# Designing a minibinder for an SH3 domain-containing protein from Salana multivorans

Target sequence: MERLQLGERVVIRYRLPNDTSDGLGPSLSDALGRLVELRPDAVVVQTRRGPVTIPHDAILLVKRVPPPPPPRGRTRPVDPPRPLA

Starting binder, 93 residues: MSIEEAFELLEKSKSYREFAKYFEILRNFFEREGVTRSQMEIVYRILKKLIKSSKRNLDAMNLIMDFIMFLEEKGANQELIQELYDLYEEYAQ

Predicted complex (target, then binder):
């Protein structure tokens, strides 16, 4: 039901295309970044290292991640007290 | 094993097997007891170190990402979770 939208910050775990993956089981990687392209057969995530094209068949997990934190200045979650006198 | 001992051992871990062991111990503790604010600050500091030291170890980075997502699911401090994702993105390949 929930679909990814272009520009969302996501993490996608995907299977790497290694020749055998012996000894350690399947090789996996996580692409964390902004979703910049949605194709019928693949997605493209813009990571810090550059765009990563991930075939739908290789996707193991997709998750939206929180946006970057706001600027400094946090106090309390409620309105700060403000003296009038 | 106390949670403080598990924190120390995780911070000193150098292998996937040690990471998996101590992450599981901490996960079980947090499932039962929840995560306090002070514990989240300790976990944040440890995970920051591990992200930086494990950036080229795919299996370790996968375990670290799993634990960040677990902490987020438990409703841990959202600002520190956001910072952990930012750090992961900066150091992960």
């Amino acid at each position: 039901m929930e679909r990814l939208q272009l520009g969302e910050r996501v993490v996608i775990r995907y299977r790497l295309p290694n020749d055998t993956s012996d000894g350690l089981g399947p090789s996996l990687s996580d692409a964390l970044g902004r979703l910049v392209e949605l194709r019928p057969d693949a997605v493209v995530v813009q990571t810090r290292r550059g765009p990563v094209t991930i075939p739908h068949d290789a996707i193991l997990l997709v998750k939206r991640v929180p946006p970057p934190p706001p600027p400094r200045g946090r106090t309390r979650p409620v309105d700060p007290p403000r003296p009038l006198a | 094993m106390s949670i403080e001992e598990a924190f120390e051992l995780l911070e000193k871990s150098k292998s996937y097997r040690e990471f998996a062991k101590y992450f599981e111990i901490l996960r079980n503790f947090f499932e039962r007891e929840g995560v306090t604010r002070s514990q989240m600050e300790i976990v944040y500091r440890i995970l920051k170190k591990l992200i930086k030291s494990s950036k080229r170890n795919l299996d370790a980075m996968n375990l670290i990402m799993d634990f960040i997502m677990f902490l987020e699911e438990k409703g841990a401090n959202q600002e520190l979770i956001q910072e952990l994702y930012d750090l992961y993105e900066e150091y992960a390949q």

The target is a histone acetyltransferase Rv0428c-like SH3 domain-containing protein from Salana multivorans, possibly just one domain of it. The site spans strands carrying the basic R9, R13 and K63, the hydrophobic V11, L28, L32 and L61, and the polar S29 and D30. Loops add R48, R49 and a proline-rich stretch from V65 to P69. The binder meets this surface with helices 4 and 5 and its tail.

Every structure and outcome here is a computational prediction, and none comes from an assay. Each variant is built on and compared with the reference, the best design so far.

## Helix 5

What happens with E89V, near the end of the binder's helix 5? The change is predicted to be very damaging. E89 forms a salt bridge with the target's R9 and rests against its L32, whereas the variant has no reliable bound pose. Valine could offer a hydrophobic surface, but it cannot pair with arginine, which may explain the loss.

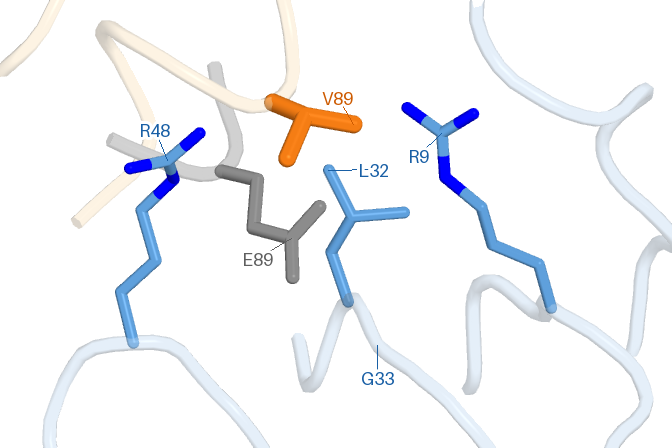
E89V near the target's R9, L32 and R48, with the old side chain gray, the new one orange and target residues blue. Throughout, dashed lines are the polar contacts of just the one model drawn; a bond that most other predictions lack is treated as absent in the text.

How does the binder take E79Q and Y85P together? It is expected to be a much weaker binder, again without a dependable pose. Position 79 has no stable contact to lose, but Y85 lies against the target's L32 and V65. Proline removes that ring and tends to break helices, making it the likelier cause, though the pair is not separated.

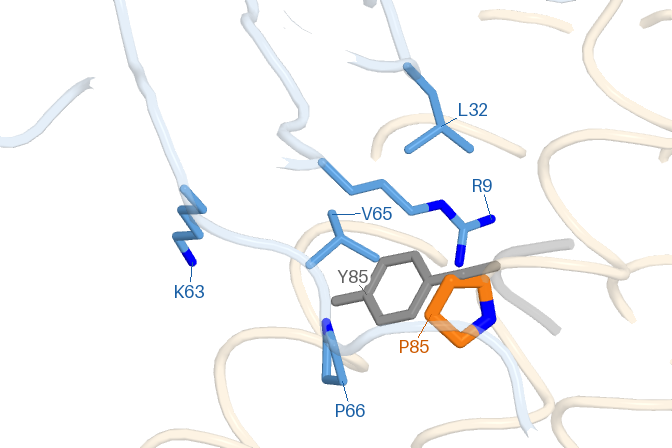
Y85P with the target's L32, V65 and P66.

## Helix 4 and the start of helix 5

What about N62V in helix 4, combined with E79D? The pair is predicted to boost binding. Position 62 gives up a backbone hydrogen bond to the target's R13 but stays against its L28, while the binder's L58 moves from the target's S29 to P26. Position 79 still makes no lasting contact. Valine may suit the neighboring leucine better than asparagine does, although neither change is tested alone. Both enter the reference.

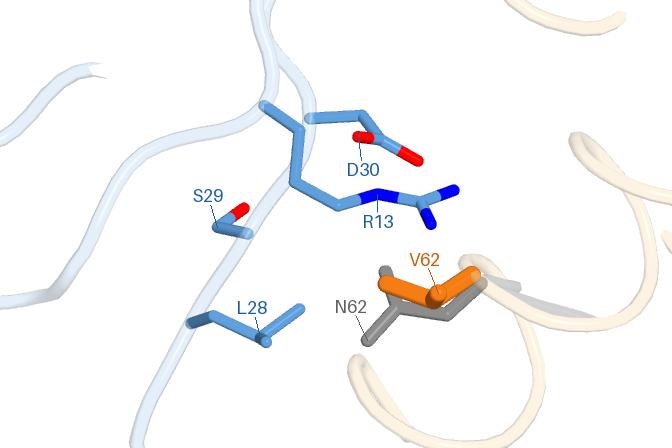
N62V beside the target's R13, L28, S29 and D30.

Is there a place for L58E, one turn earlier in helix 4? This change is expected to hurt badly. L58 sits against the target's P26, and with glutamate the complex cannot be modelled with confidence. A long, charged side chain may fit poorly beside this largely nonpolar patch.

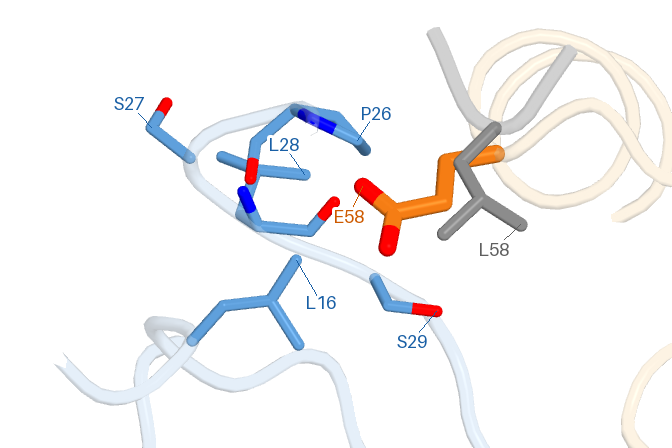
L58E laid onto the earlier design's pose, near the target's L16, P26 and L28.

What does the shorter acid of E89D do? It is predicted to diminish binding sharply. Aspartate still touches the target's L32 and now meets R48, hydrogen bonding to its backbone, while the binder's Y88 gains the target's D30. The salt bridge to the target's R9 disappears, however, suggesting that reach matters as well as charge.

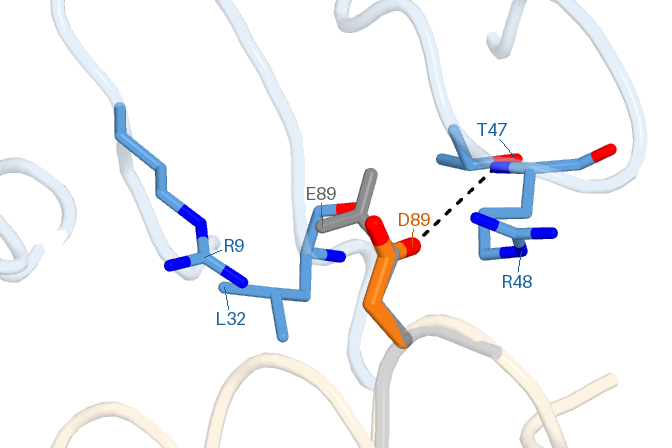
E89D, with the old binder laid onto the new pose, near the target's R9, L32 and R48.

How does an aromatic ring fare in L58Y? The variant is expected to be a weaker binder. Leucine's contact with the target's P26 goes, and tyrosine finds no consistent partner. Its larger ring may be hard to seat here.

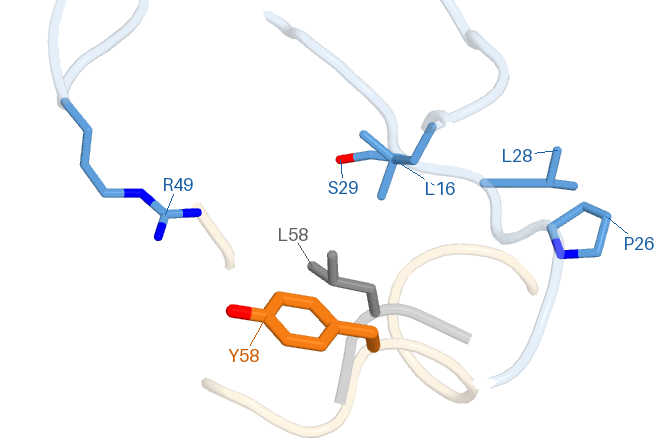
L58Y near the target's L16, P26, L28 and S29.

And if L58Y comes with D66S? Together they are predicted to be severely damaging. No trustworthy pose emerges, and serine cannot reproduce the salt bridge between D66 and the target's R13. Since L58Y alone costs less, the comparison points to a real contribution from D66, at least alongside this tyrosine.

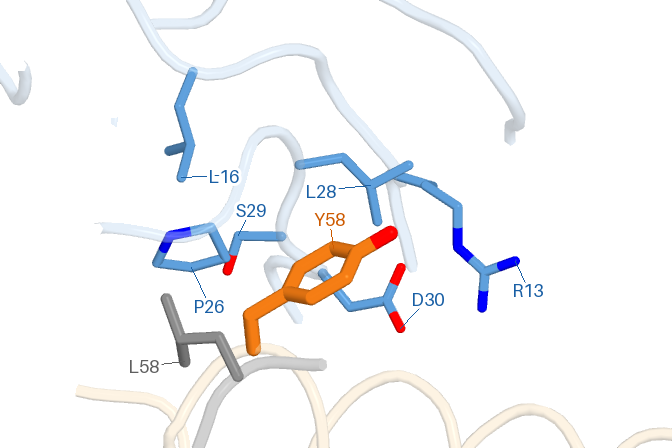
L58Y laid onto the earlier design's pose, with the target's R13, P26 and L28.

What follows from replacing two acids with amides, D59N and D79Q? The combination is expected to help. The binder's positions 58 and 59 both leave the target's P26, and Q79 only grazes its P69, so the contacts do not explain the gain. Both changes are carried into the reference. Glutamine's acceptability at 79 also strengthens the suspicion that proline caused the earlier loss with E79Q and Y85P.

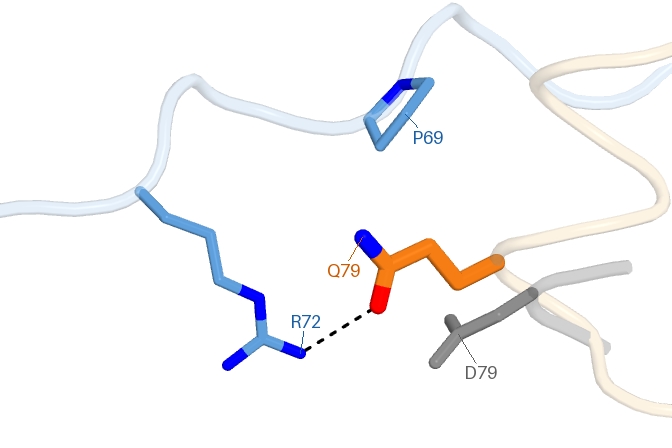
D79Q near the target's P69 and R72.

What comes of enlarging two helix 4 residues with V62L and M69Y? Predicted binding is greatly diminished. V62 only skims the target's R13, L28, S29 and D30, whereas leucine presses against them and restores the backbone hydrogen bond to R13. Tyrosine at 69 keeps the target's K63 but loses V11. The binder shifts, its E90 reaching the target's R48 as M65 and Y88 part from the target's D30 and L32, respectively. The added bulk may displace the helix, though either change could be responsible.

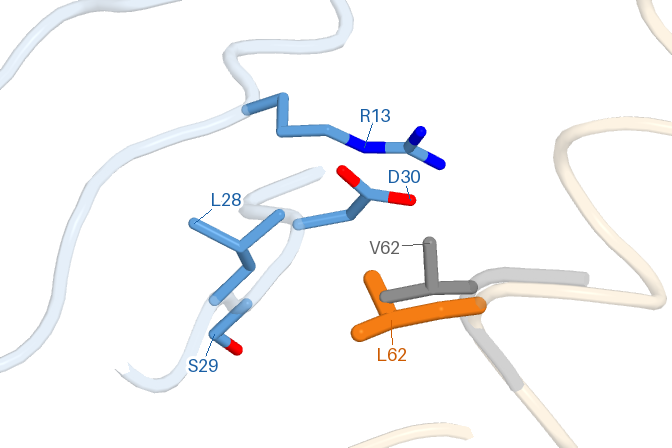
V62L among the target's R13, L28, S29 and D30.

## Helix 5, the tail and the rest of the fold

Does E89D behave differently in the present reference? It is still expected to hurt, though less severely. This time aspartate retains both the salt bridge to the target's R9 and the contact with L32. The binder's M69 also gains the target's L61, and Q93 gains L32. These contacts do not account for the decline, but glutamate is preferred in both backgrounds.

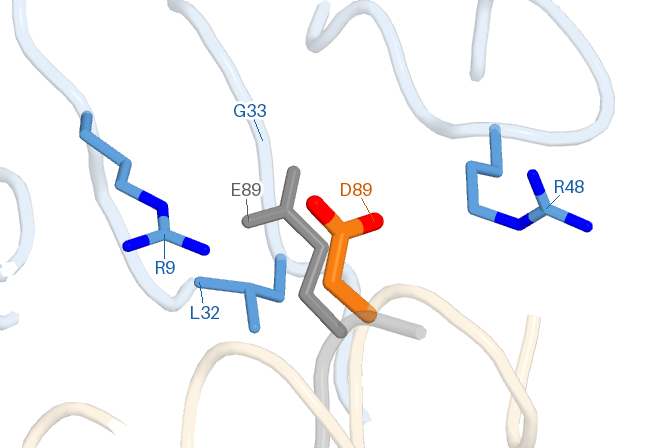
E89D with the target's R9, L32, G33 and R48.

How do the conservative changes Q82E and Y88F work out? They are predicted to diminish binding. Position 82 adds the target's P69 to P66, position 88 adds D30 to L32, and the binder's M69 picks up the target's L61. A charge beside prolines or the missing tyrosine hydroxyl might be costly, but the contacts alone give no reason.

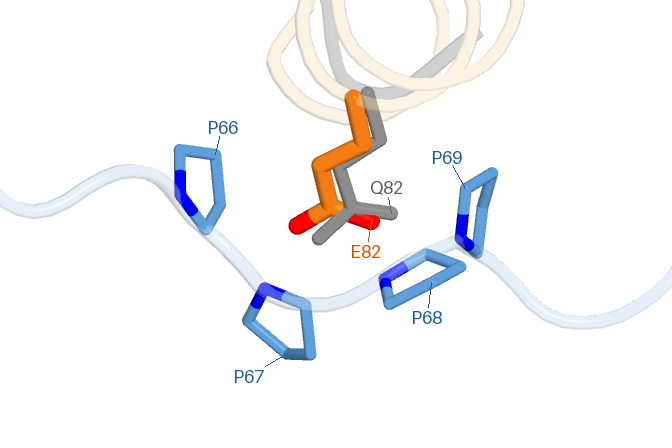
Q82E alongside the target's P66 to P69.

What if E89Y is paired with Q93K at the binder's tip? The result is expected to be a far weaker binder. Its pose is too uncertain to read. Tyrosine cannot make the salt bridge to the target's R9, and lysine puts a positive charge where Q93 brushes the target's R49. The first loss would fit the other results at 89, though lysine may contribute.

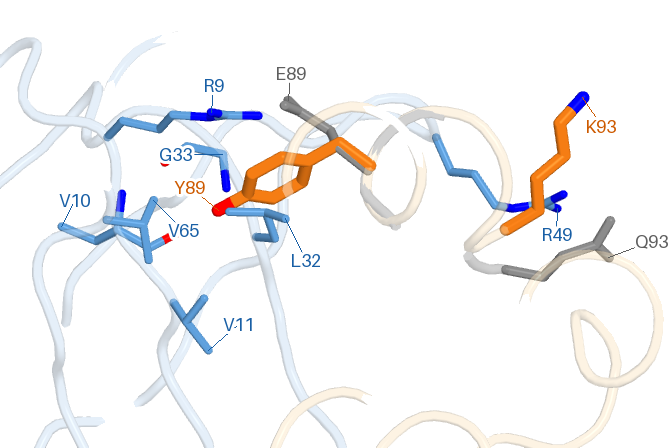
E89Y and Q93K laid onto the earlier design's pose, near the target's R9, L32 and R49.

What is the effect of E72A in helix 4 with D86K in helix 5? The pair is predicted to be highly damaging. E72 loses its salt bridge to the target's K63, and D86 loses its bridge to R9 and its contact with P68. Neither replacement engages the target, and a new backbone hydrogen bond from the binder's Q93 to the target's R49 does not compensate. Lysine may also be repelled by R9, but the two costs cannot be separated.

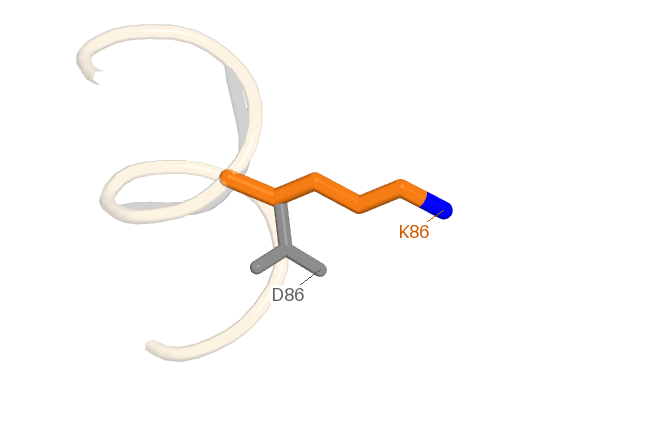
D86K, with the old binder laid onto the new pose and no target residue close enough to draw.

What about F23L in helix 2, together with Q79E? These changes are expected to hurt. Position 23 has no regular target contact either way, and position 79 loses only a light touch on the target's P69. The binder's Q93 actually gains the target's A31 and L32. Altered packing within the binder or the restored charge could matter, but the interface offers little explanation.

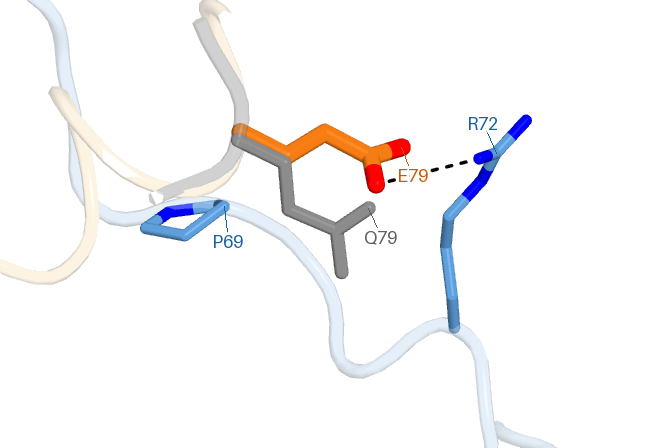
Q79E near the target's P69 and R72.

## Positions along helices 4 and 5

How does a small polar residue do in L58S? The change is predicted to be advantageous. In this reference, leucine makes only glancing contact with the target's L16, L28 and S29. Serine hydrogen bonds to the backbone of L28 and nestles against S29. The binder's N59 now also bonds to that backbone and touches the target's S27, while V62 settles onto S29.

A small side chain seems to let this end of the helix approach the strand, which the larger glutamate and tyrosine may not have allowed in an earlier reference. S58 is carried forward.

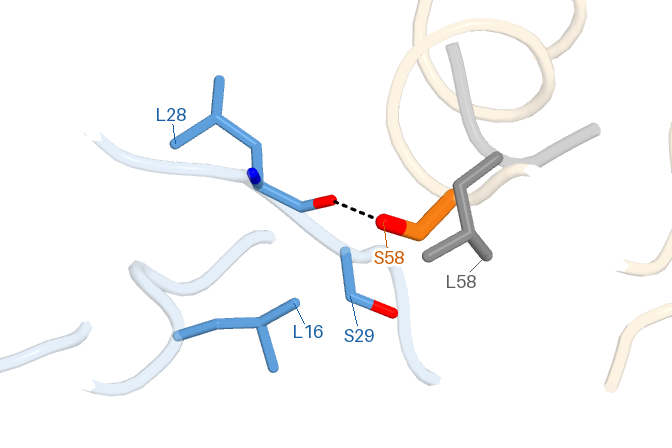
L58S beside the target's L16, L28 and S29.

Where do Q82R and Y85H leave the binder? It is expected to be much weaker. Arginine keeps the target's P66 but loses P69, and histidine still meets L32, V65 and P66. The binder's Y88 gains the target's D30, while A92 loses a backbone hydrogen bond to R49. A smaller, more polar ring may cover the hydrophobic patch less well, and arginine may be unwelcome on a basic surface. Neither effect is isolated.

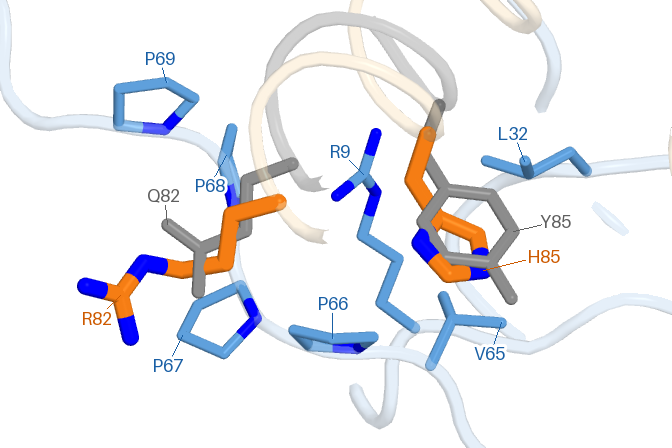
Y85H and Q82R near the target's L32, V65, P66 and P69.

What happens when N59K and E90K introduce two lysines? Binding is predicted to diminish. K59 gives up the target's S27 and the hydrogen bond to L28, merely brushing D22 and L24. K90 loses the backbone hydrogen bond to the target's R49 and hardly reaches R48. The binder's S58 also leaves the target's S29, although V62 gains a backbone bond to R13. Lost polar contacts and added positive charge are both plausible causes.

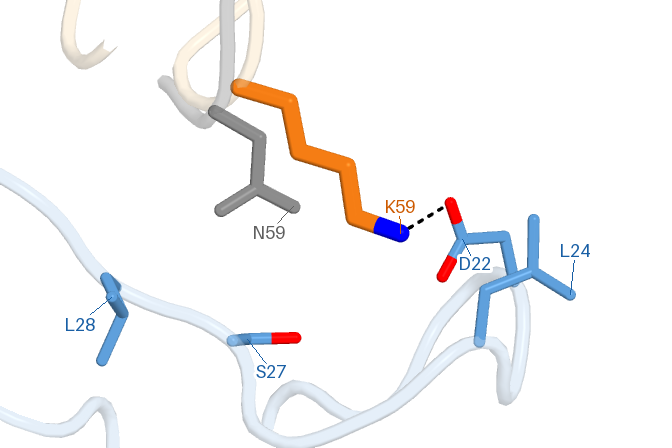
N59K near the target's D22, L24, S27 and L28.

How does helix 4 respond to V62H and M65L? The pair is expected to hurt greatly. Histidine hydrogen bonds with the target's R13, L28 and D30, while leucine at 65 keeps D30 but loses V11. Meanwhile, the binder's S58 loses its hold on the target's L28 and S29, and N59 leaves S27. Histidine may gain its contacts at its neighbors' expense, though losing methionine's reach could matter too.

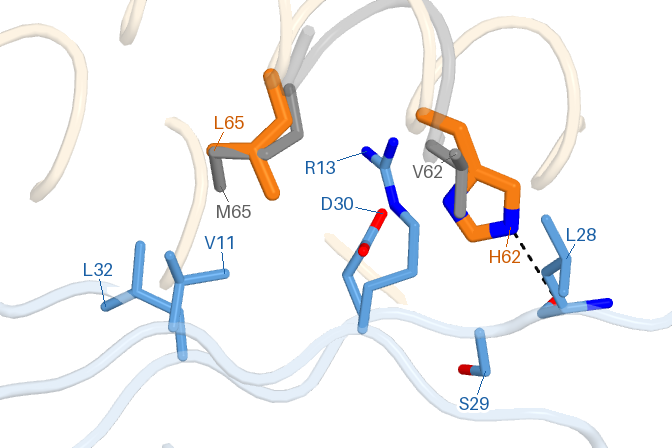
V62H and M65L with the target's V11, R13, L28 and D30.

What do the hydrophobic changes E89F and A92V bring? They are predicted to be strongly damaging. Phenylalanine spreads over the target's L32, G33, T47 and R48 but has no salt bridge to R9. Valine loses A92's backbone hydrogen bond to the target's R49, although the binder's Q93 now leans on that arginine. The binder's N59 also leaves the target's S27. As with the other replacements at 89, nothing here appears to make up for glutamate, though A92V may share the cost.

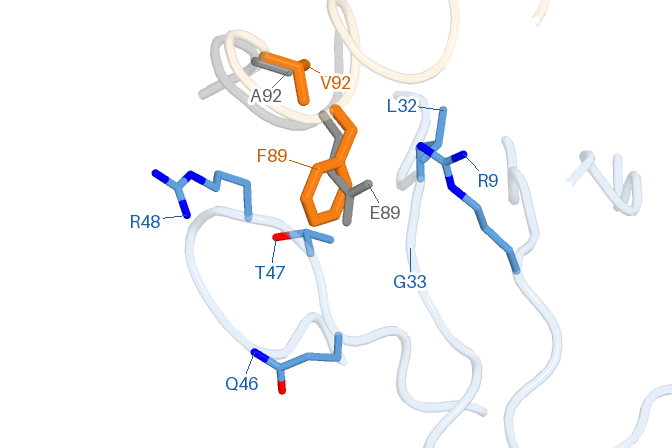
E89F and A92V near the target's R9, L32, T47 and R48.

## The whole interface

The best design combines L58S, D59N, N62V and E79Q. It is expected to be a much stronger binder than the starting design, and its interface is modelled with confidence.

Final sequence: MSIEEAFELLEKSKSYREFAKYFEILRNFFEREGVTRSQMEIVYRILKKLIKSSKRNSNAMVLIMDFIMFLEEKGANQQLIQELYDLYEEYAQ

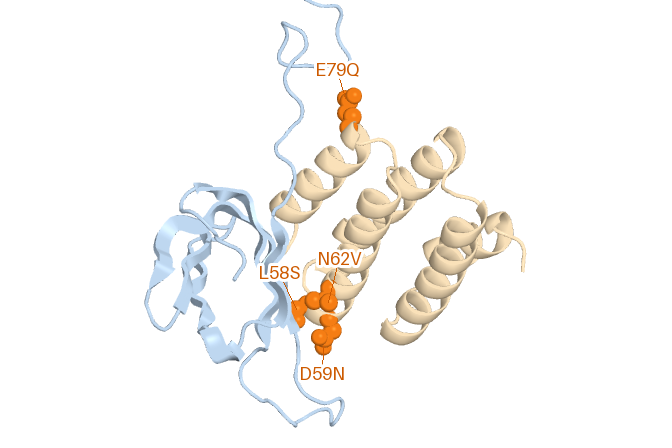
The final complex, with the target pale blue, the binder pale orange and side chains that differ from the start as orange spheres.

The predictions favor acids facing the target's basic residues: binder D66 opposite R13, E72 opposite K63, and D86 and E89 opposite R9. The evidence is clearest at 89, where even aspartate falls short of glutamate.

Along the target's S27 to S29, they favor compact side chains, with S58 and N59 hydrogen bonding to the backbone and V62 lying against the strand. In the center, the binder's flexible M65 and M69 cover the target's V11, and its aromatic Y85 and Y88 cover L32. Neutral Q82 follows the target's prolines, while E90 and A92 make backbone hydrogen bonds to the target's R49. Support for most of these choices comes from paired changes, so their individual weights remain uncertain.

The predictions argue against removing the salt-bridging acids, adding bulk at 58, 62 or 69, placing proline in helix 5, or pointing positive charges at this basic surface. They favor a close, chemically matched fit over simply touching more of the target.